# Mutating an antibody Fv against a DUF4440 protein

The target is a DUF4440 domain-containing protein from Actinoplanes, possibly just one domain of it. Its binding site spans a helix end, a proline-rich loop, and neighbouring loops and strands.

Target sequence: MQHEVAAAFEAYEKALISNDVEAILGFFAAGAVRYGLADQQVGLEEQRRWRLAQPPLPPGRFLRDTIISPYGDQVVVVNTRFGYPGRDVLGRQSQTWVRLPEGWRIVAAHVSEPLP

Starting Fv: VH: EVQLQESGPGLVKPSETLSLTCTVSGDSVSSNTWNWIRQPPGRALEWMGYINSNGYTMYSLSLRSRITISRDTSKNQYSLRLSSVTAADTAMYYCALLDKDTQGLAYWGQGTTVTVSS VL: DIVLTQSPSSLSASVGDRVTITCRASESVFIYGFYWLHWFQQKPGKAPKLLIYLADTLESGVPSRFSGSGSGTDFTLTISSLQPEDFATYYCQQNYNGLWTFGQGTKLEIK

Co-folded model of the target and the binder:
């Protein structure tokens, strides 16, 4: 189960970097709640509208200190830090993954970054 | 290297629709984020809107009810339509591309003047 | 909308002067570890030219006498030793989340 979520998380990050909106949404549960750096979405339709409107992420996104924590066999929490070349400020990303009939899905996501 | 060229009528009558086209070379209009910016004579630059790689459009609040930005991938062009024009829409109109590396508007067309007059 | 207020609206200076132009954003433009605030130079009859991107980084081909800085909501463009070709109108621009805006411009004239 940890390896399944690790693989899903890697695929999610690839979809995010490629700005593949439908692939990104495929990792979320229908009712998922996401709090972004300057945005929020409740459910996939709000997230789709927001993601379609955004320009691509800055190039060179990298991750550090990824921690994958199982809580039983139905829930996995993924915490990571992300950054971009040329800045020392790292963001934080927390995701709650739940085993659903359709597979592992993100049900809650939170993204933050410290003030410079 | 990316080049942008604005084209369209230089004169539009009040209440009619202003229609401009930006022809793109050196990149695909189905990629990246393509912008329209205008500048009334002697005044500040005004961002009008964009169409991004997903085909999604974003418009300034002041123009949202009158503006449409679209693209034609077969001709590698994107277009601006602004309905119900008045003299206040007289301006230089620029197309511009967001550069992914700088995240800034690094590529501009030469601009085309549109005058709204009877 | 994020309102960008430039100061001053116009400025007269001599060749060799150090010039500072400011841009104040009505709210934060910080995301992904960057301030999404850019500076442009525009000469009469020409399209704007990108000078500084992401608050403090010099665009390729722009002379090193130009520099940008800022934090919070206050940003500055500095020309360390003004040259004859630097007389132009300067704009700050933000493309932070949502709707993009330009400052009202600062006209820099020869004294």

Nothing here was made or assayed; all structures and binding effects are predictions.

Binder residues carry H: (heavy) or L: (light), target residues have no prefix, and numbering is sequential along each chain. Initially, CDR-H2 meets L52 and A53, while CDR-L1 reaches L37, L57, P58, Y84, R87, E113 and P116. Each step mutates the baseline, the best design so far.

## Step 1: L:Y32N

L:Y32, in CDR-L1, rests against L37, L57, P58 and Y84, and its backbone hydrogen-bonds to E113. The model's output for L:Y32N is greatly impaired binding, so it is dropped. No reliable pose emerges. In this background, the ring may supply nonpolar contact that asparagine cannot replace.

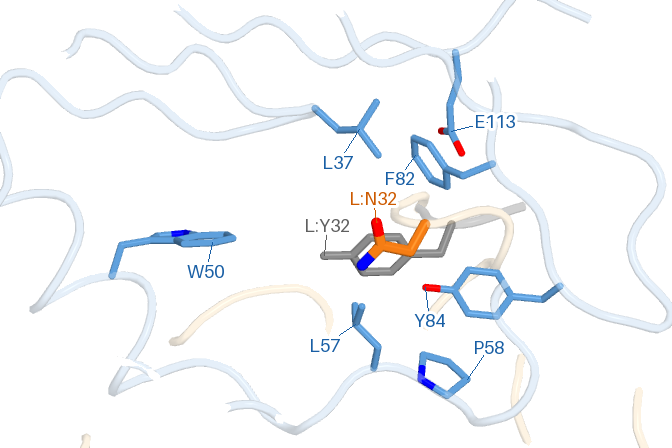
L:Y32N near L37, L57, P58 and Y84, with the old side chain gray, the new one orange and target residues blue. Throughout, dashed lines are the polar contacts of just the one model drawn; a bond that most other predictions lack is treated as absent in the text.

## Step 2: H:N54L + L:N97Y

H:N54, in CDR-H2, lies against L52, while L:N97, in CDR-L3, only grazes A38, W50 and Q54. With both mutations, the binder is expected to bind less tightly, and neither is kept. The leucine still meets L52, and the tyrosine presses against A38, D39 and W50. Added contact may not repay the loss of small polar groups, though either mutation could be responsible.

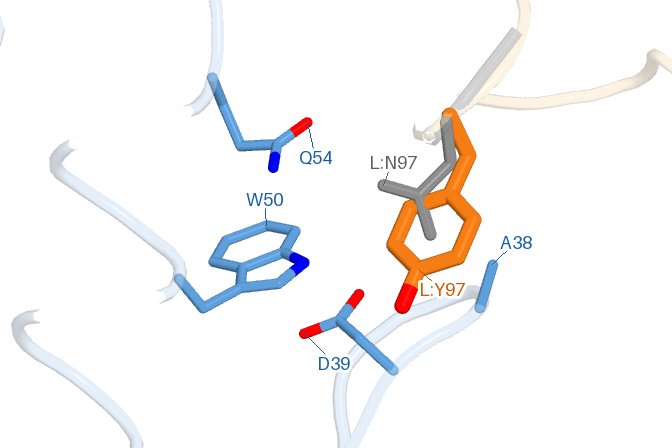
L:N97Y beside A38, D39, W50 and Q54.

## Step 3: L:Y32W

Tryptophan now replaces the tyrosine lying among L37, L57, P58 and Y84. The variant's predicted affinity falls sharply, and the baseline stands. Again the pose is uncertain. Aromatic character alone seems insufficient, perhaps because the larger ring fits poorly.

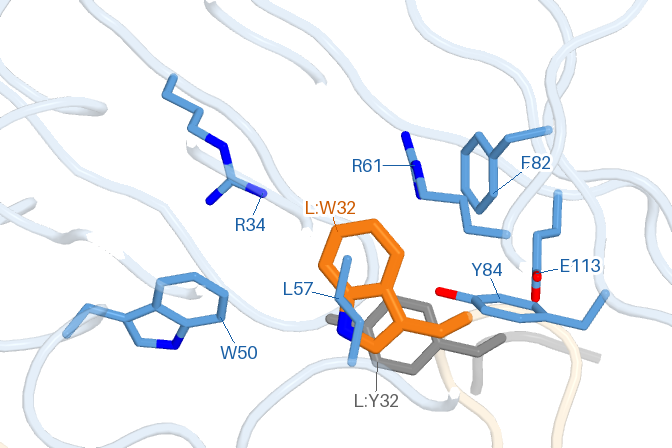
L:Y32W near W50, L57, F82 and Y84.

## Step 4: L:G33L

L:G33, in CDR-L1, hydrogen-bonds through its backbone to R87 and E113. In the presence of L:G33L, modelled binding appears enhanced, making this the new baseline.

Leucine gives up the R87 bond, keeps the one to E113, and nestles among F82, Y84, V89, L90 and E113. It probably helps by covering a hydrophobic patch that glycine cannot reach. Elsewhere, H:Q103 bonds to the P56 backbone and L:F34 reaches P58, while L:Y32 leaves P58 and Y84.

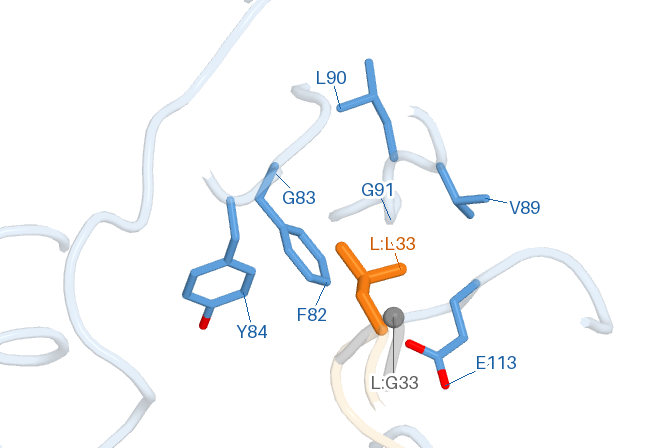
L:G33L among F82, Y84, V89, L90 and E113.

## Step 5: L:F30Y

L:F30, also in CDR-L1, sits against E113 and P116. The model reports impaired binding for L:F30Y, which is discarded. Tyrosine hydrogen-bonds to E113 and touches L37, but leaves P116. Both L:Y32 and L:L33 lose their backbone bonds to E113, suggesting that the new hydroxyl disrupts a better arrangement.

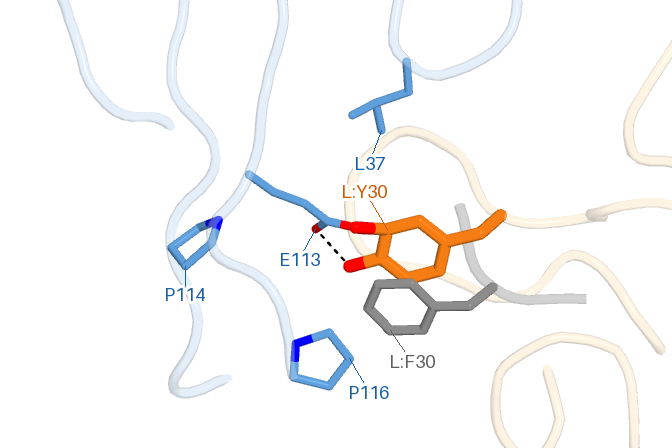
L:F30Y with L37, E113, P114 and P116.

## Step 6: L:V29I

L:V29, in CDR-L1, has no lasting contact with the target. With L:V29I, the binder is expected to bind about as tightly, so the baseline is unchanged. Isoleucine also stays clear of the target, which likely explains why the extra carbon matters little.

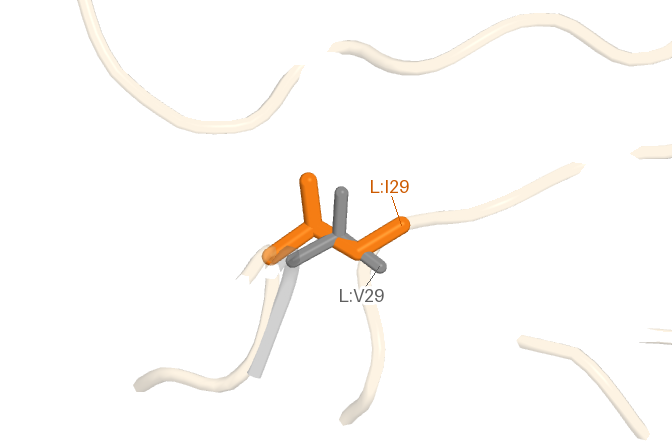
L:V29I, with no target residue near enough to draw.

## Step 7: H:Y56W

H:Y56, in CDR-H2, covers L52 and A53 at the helix end. The H:Y56W variant's computed affinity decreases, and tyrosine stays. Tryptophan finds the same partners, while H:Q103 loses its bond to P56. The extra bulk may shift the heavy chain without gaining anything.

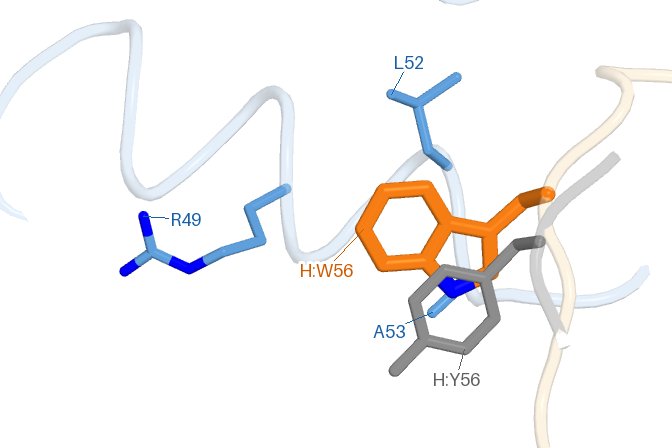
H:Y56W beside R49, L52 and A53.

## Step 8: H:S53Y + L:Y32N

H:S53, in CDR-H2, makes no steady contact. L:Y32 now touches L37 and L57, with its backbone bonded to E113. In the presence of both mutations, predicted binding appears enhanced, and the pair enters the baseline.

H:Y53 lies along P55 and P56 and hydrogen-bonds to N19 and the Q54 backbone. Aromatic rings generally stack well on proline. L:N32 keeps the L37 and E113 contacts and adds a hydrogen bond to Y84.

The same asparagine fared badly in step 1. Here L:L33 and H:Y53 may anchor the complex enough to make the old ring dispensable, although the paired mutations cannot be credited separately.

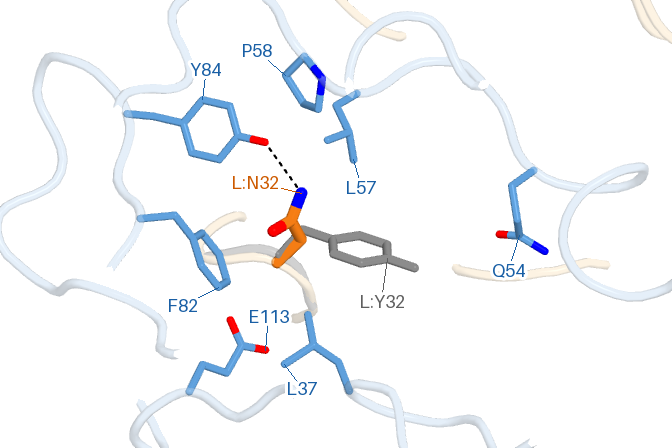
L:Y32N near L37, L57, Y84 and E113.

## Step 9: H:T57P + L:V29I

Neither H:T57, in CDR-H2, nor L:V29 touches the target consistently. The model's output for the pair is improved binding, and both are carried forward.

The new residues also stay off the target, but other contacts change. H:Y50 reaches P55, H:N52 bonds to the Q54 backbone, and H:M58 meets A53. Meanwhile, H:Y53 loses its earlier hydrogen bonds and L:L33 leaves Y84. Proline may stiffen CDR-H2 in a useful shape. The neutral result of step 6 hints that proline matters more, but it is never tried alone.

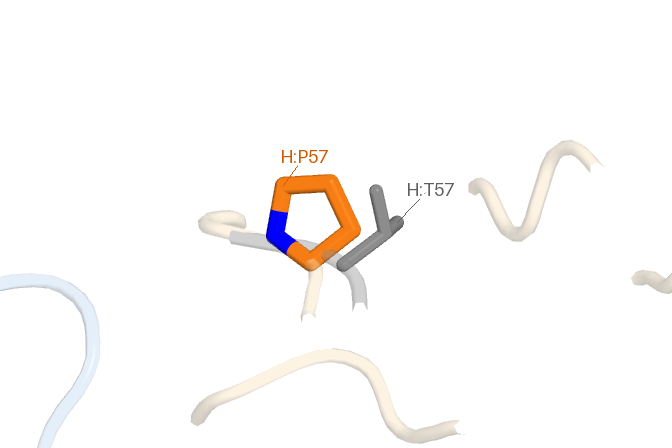
H:T57P, with no target residue within drawing range.

## Step 10: H:M58I + L:I31M

H:M58, in CDR-H2, touches A53, and L:I31, in CDR-L1, touches L37. With these mutations, the binder is expected to bind far less tightly, so both are rejected. Each replacement keeps its partner, and H:K100 even gains contact with P56. The contacts do not explain the drop.

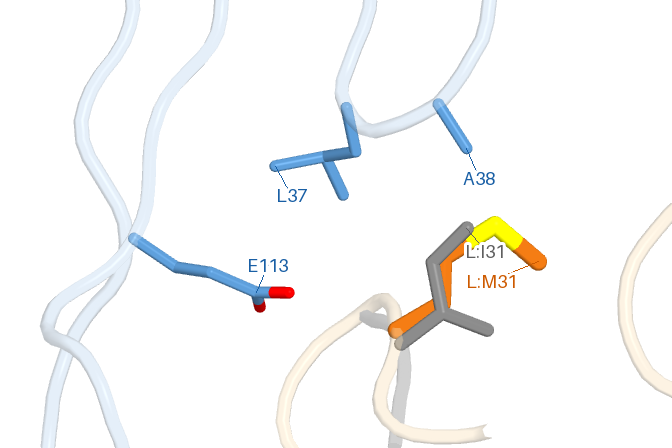
L:I31M beside L37, A38 and E113.

## Step 11: H:Q103K + L:D56Y

H:Q103, in CDR-H3, bonds to the P56 backbone and leans on P58. L:D56, in CDR-L2, forms a salt bridge with R87. The variant's predicted affinity decreases steeply, and the baseline holds.

Lysine retains glutamine's contacts and adds a bond to the L57 backbone, but tyrosine merely brushes R87, and H:L98 loses P55. The missing salt bridge is a plausible cause, though lysine may contribute.

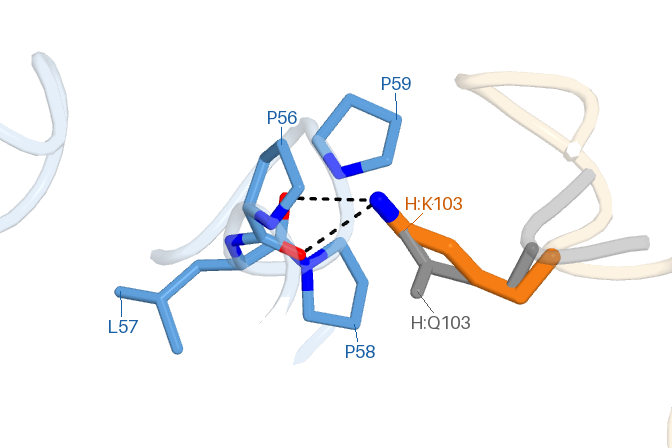
H:Q103K along P56, L57, P58 and P59.

## Step 12: H:Y50F + H:K100R

H:Y50, in CDR-H2, bonds to the A53 backbone and rests on P55. H:K100, in CDR-H3, skims P56 through P59. In the presence of this pair, modelled binding appears essentially unaffected, and neither is adopted. Phenylalanine keeps P55 but loses the hydrogen bond, while arginine contacts P56 and bonds to the I17 and L57 backbones. The effects may cancel, or both may be small.

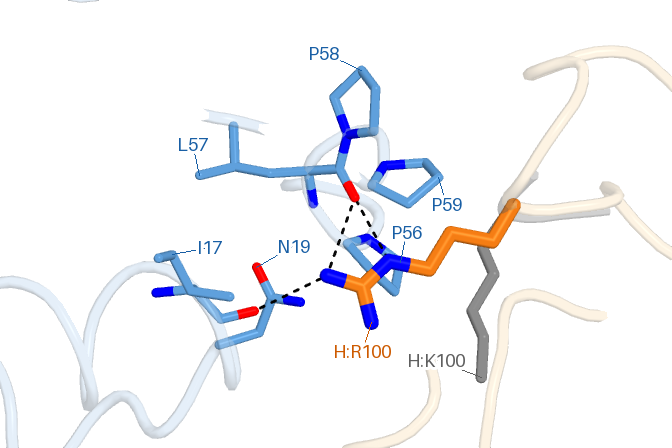
H:K100R near I17, P56 and L57.

## Step 13: H:N54Q

H:N54 now both touches L52 and hydrogen-bonds to its backbone. The model reports impaired binding for H:N54Q, so asparagine remains. Glutamine still touches L52 but bonds to the N19 backbone instead. Despite gains elsewhere, the H:Y50, H:N52 and H:M58 contacts acquired in step 9 disappear. The longer side chain seems to pull CDR-H2 out of position.

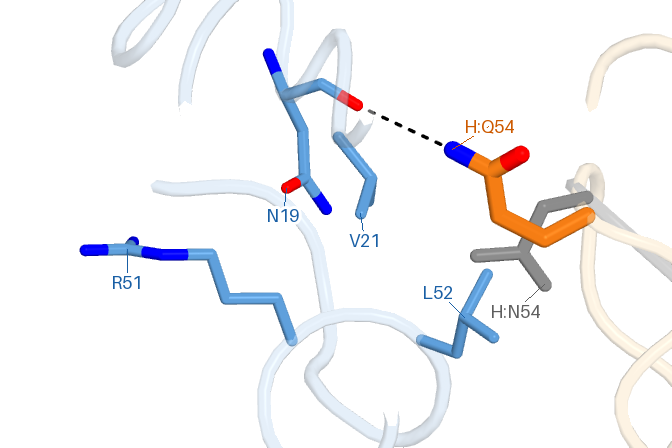
H:N54Q with N19, V21, R51 and L52.

## Step 14: H:Y53S + L:N32Y

These mutations reverse step 8. H:Y53 currently touches N19 and P56 and bonds to the N19 backbone, while L:N32 touches L37 and bonds to Y84 and E113. With both reversed, the binder is expected to bind much less tightly, and the baseline is retained.

Serine hardly reaches N19, and the restored tyrosine regains L57 but loses Y84. H:Y50 and H:L98 also leave P55, and H:Q103 leaves P58. This supports the step 8 pair without separating its members.

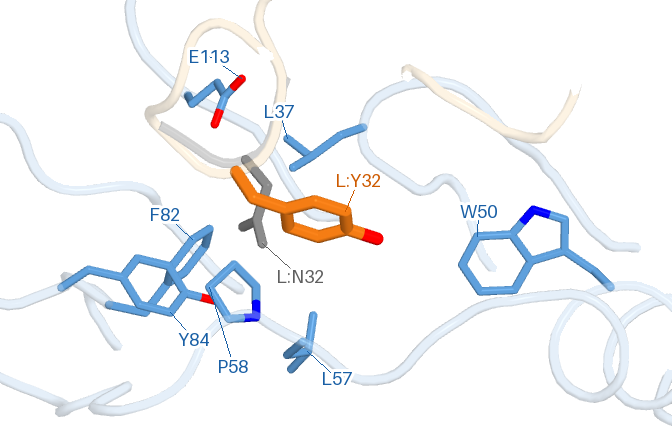
L:N32Y near L37, L57, Y84 and E113.

## The resulting design

The best design comes from step 9 and carries H:S53Y + H:T57P + L:V29I + L:Y32N + L:G33L. It is predicted to bind far better than the starting Fv, with a confidently modelled interface.

Final Fv: VH: EVQLQESGPGLVKPSETLSLTCTVSGDSVSSNTWNWIRQPPGRALEWMGYINYNGYPMYSLSLRSRITISRDTSKNQYSLRLSSVTAADTAMYYCALLDKDTQGLAYWGQGTTVTVSS VL: DIVLTQSPSSLSASVGDRVTITCRASESIFINLFYWLHWFQQKPGKAPKLLIYLADTLESGVPSRFSGSGSGTDFTLTISSLQPEDFATYYCQQNYNGLWTFGQGTKLEIK

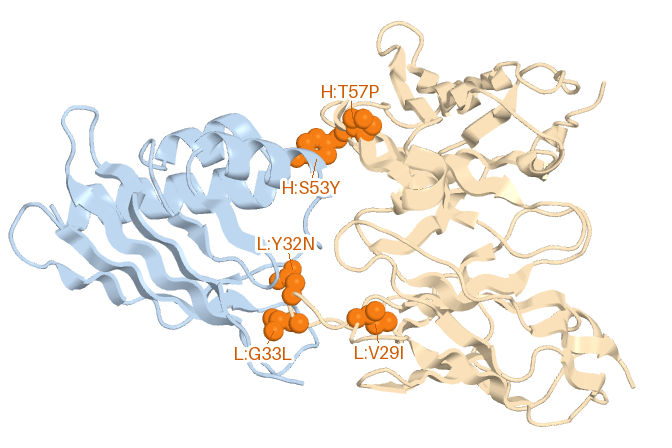
The whole final complex, with the target pale blue, the binder pale orange and side chains that differ from the start as orange spheres.

## What this target wants

On the light chain, the predictions favor leucine at L:33 to cover F82, V89 and L90, and backbone bonds from L:32 and L:33 to E113. They support keeping phenylalanine at L:30 against P116 and, less directly, aspartate at L:56 opposite R87.

On the heavy chain, they favor a short amide at H:54 and tyrosine at H:56 against L52, with an aromatic ring at H:50 and glutamine at H:103 along the proline-rich loop. Tyrosine at H:53 is favored together with asparagine at L:32, and proline at H:57 together with isoleucine at L:29.

They argue against tryptophan at L:32 or H:56, tyrosine at L:30, glutamine at H:54, and asparagine at L:32 without its supporting mutations. The pairs H:N54L + L:N97Y, H:M58I + L:I31M and H:Q103K + L:D56Y are also disfavored. A new contact is worth judging by what it displaces elsewhere.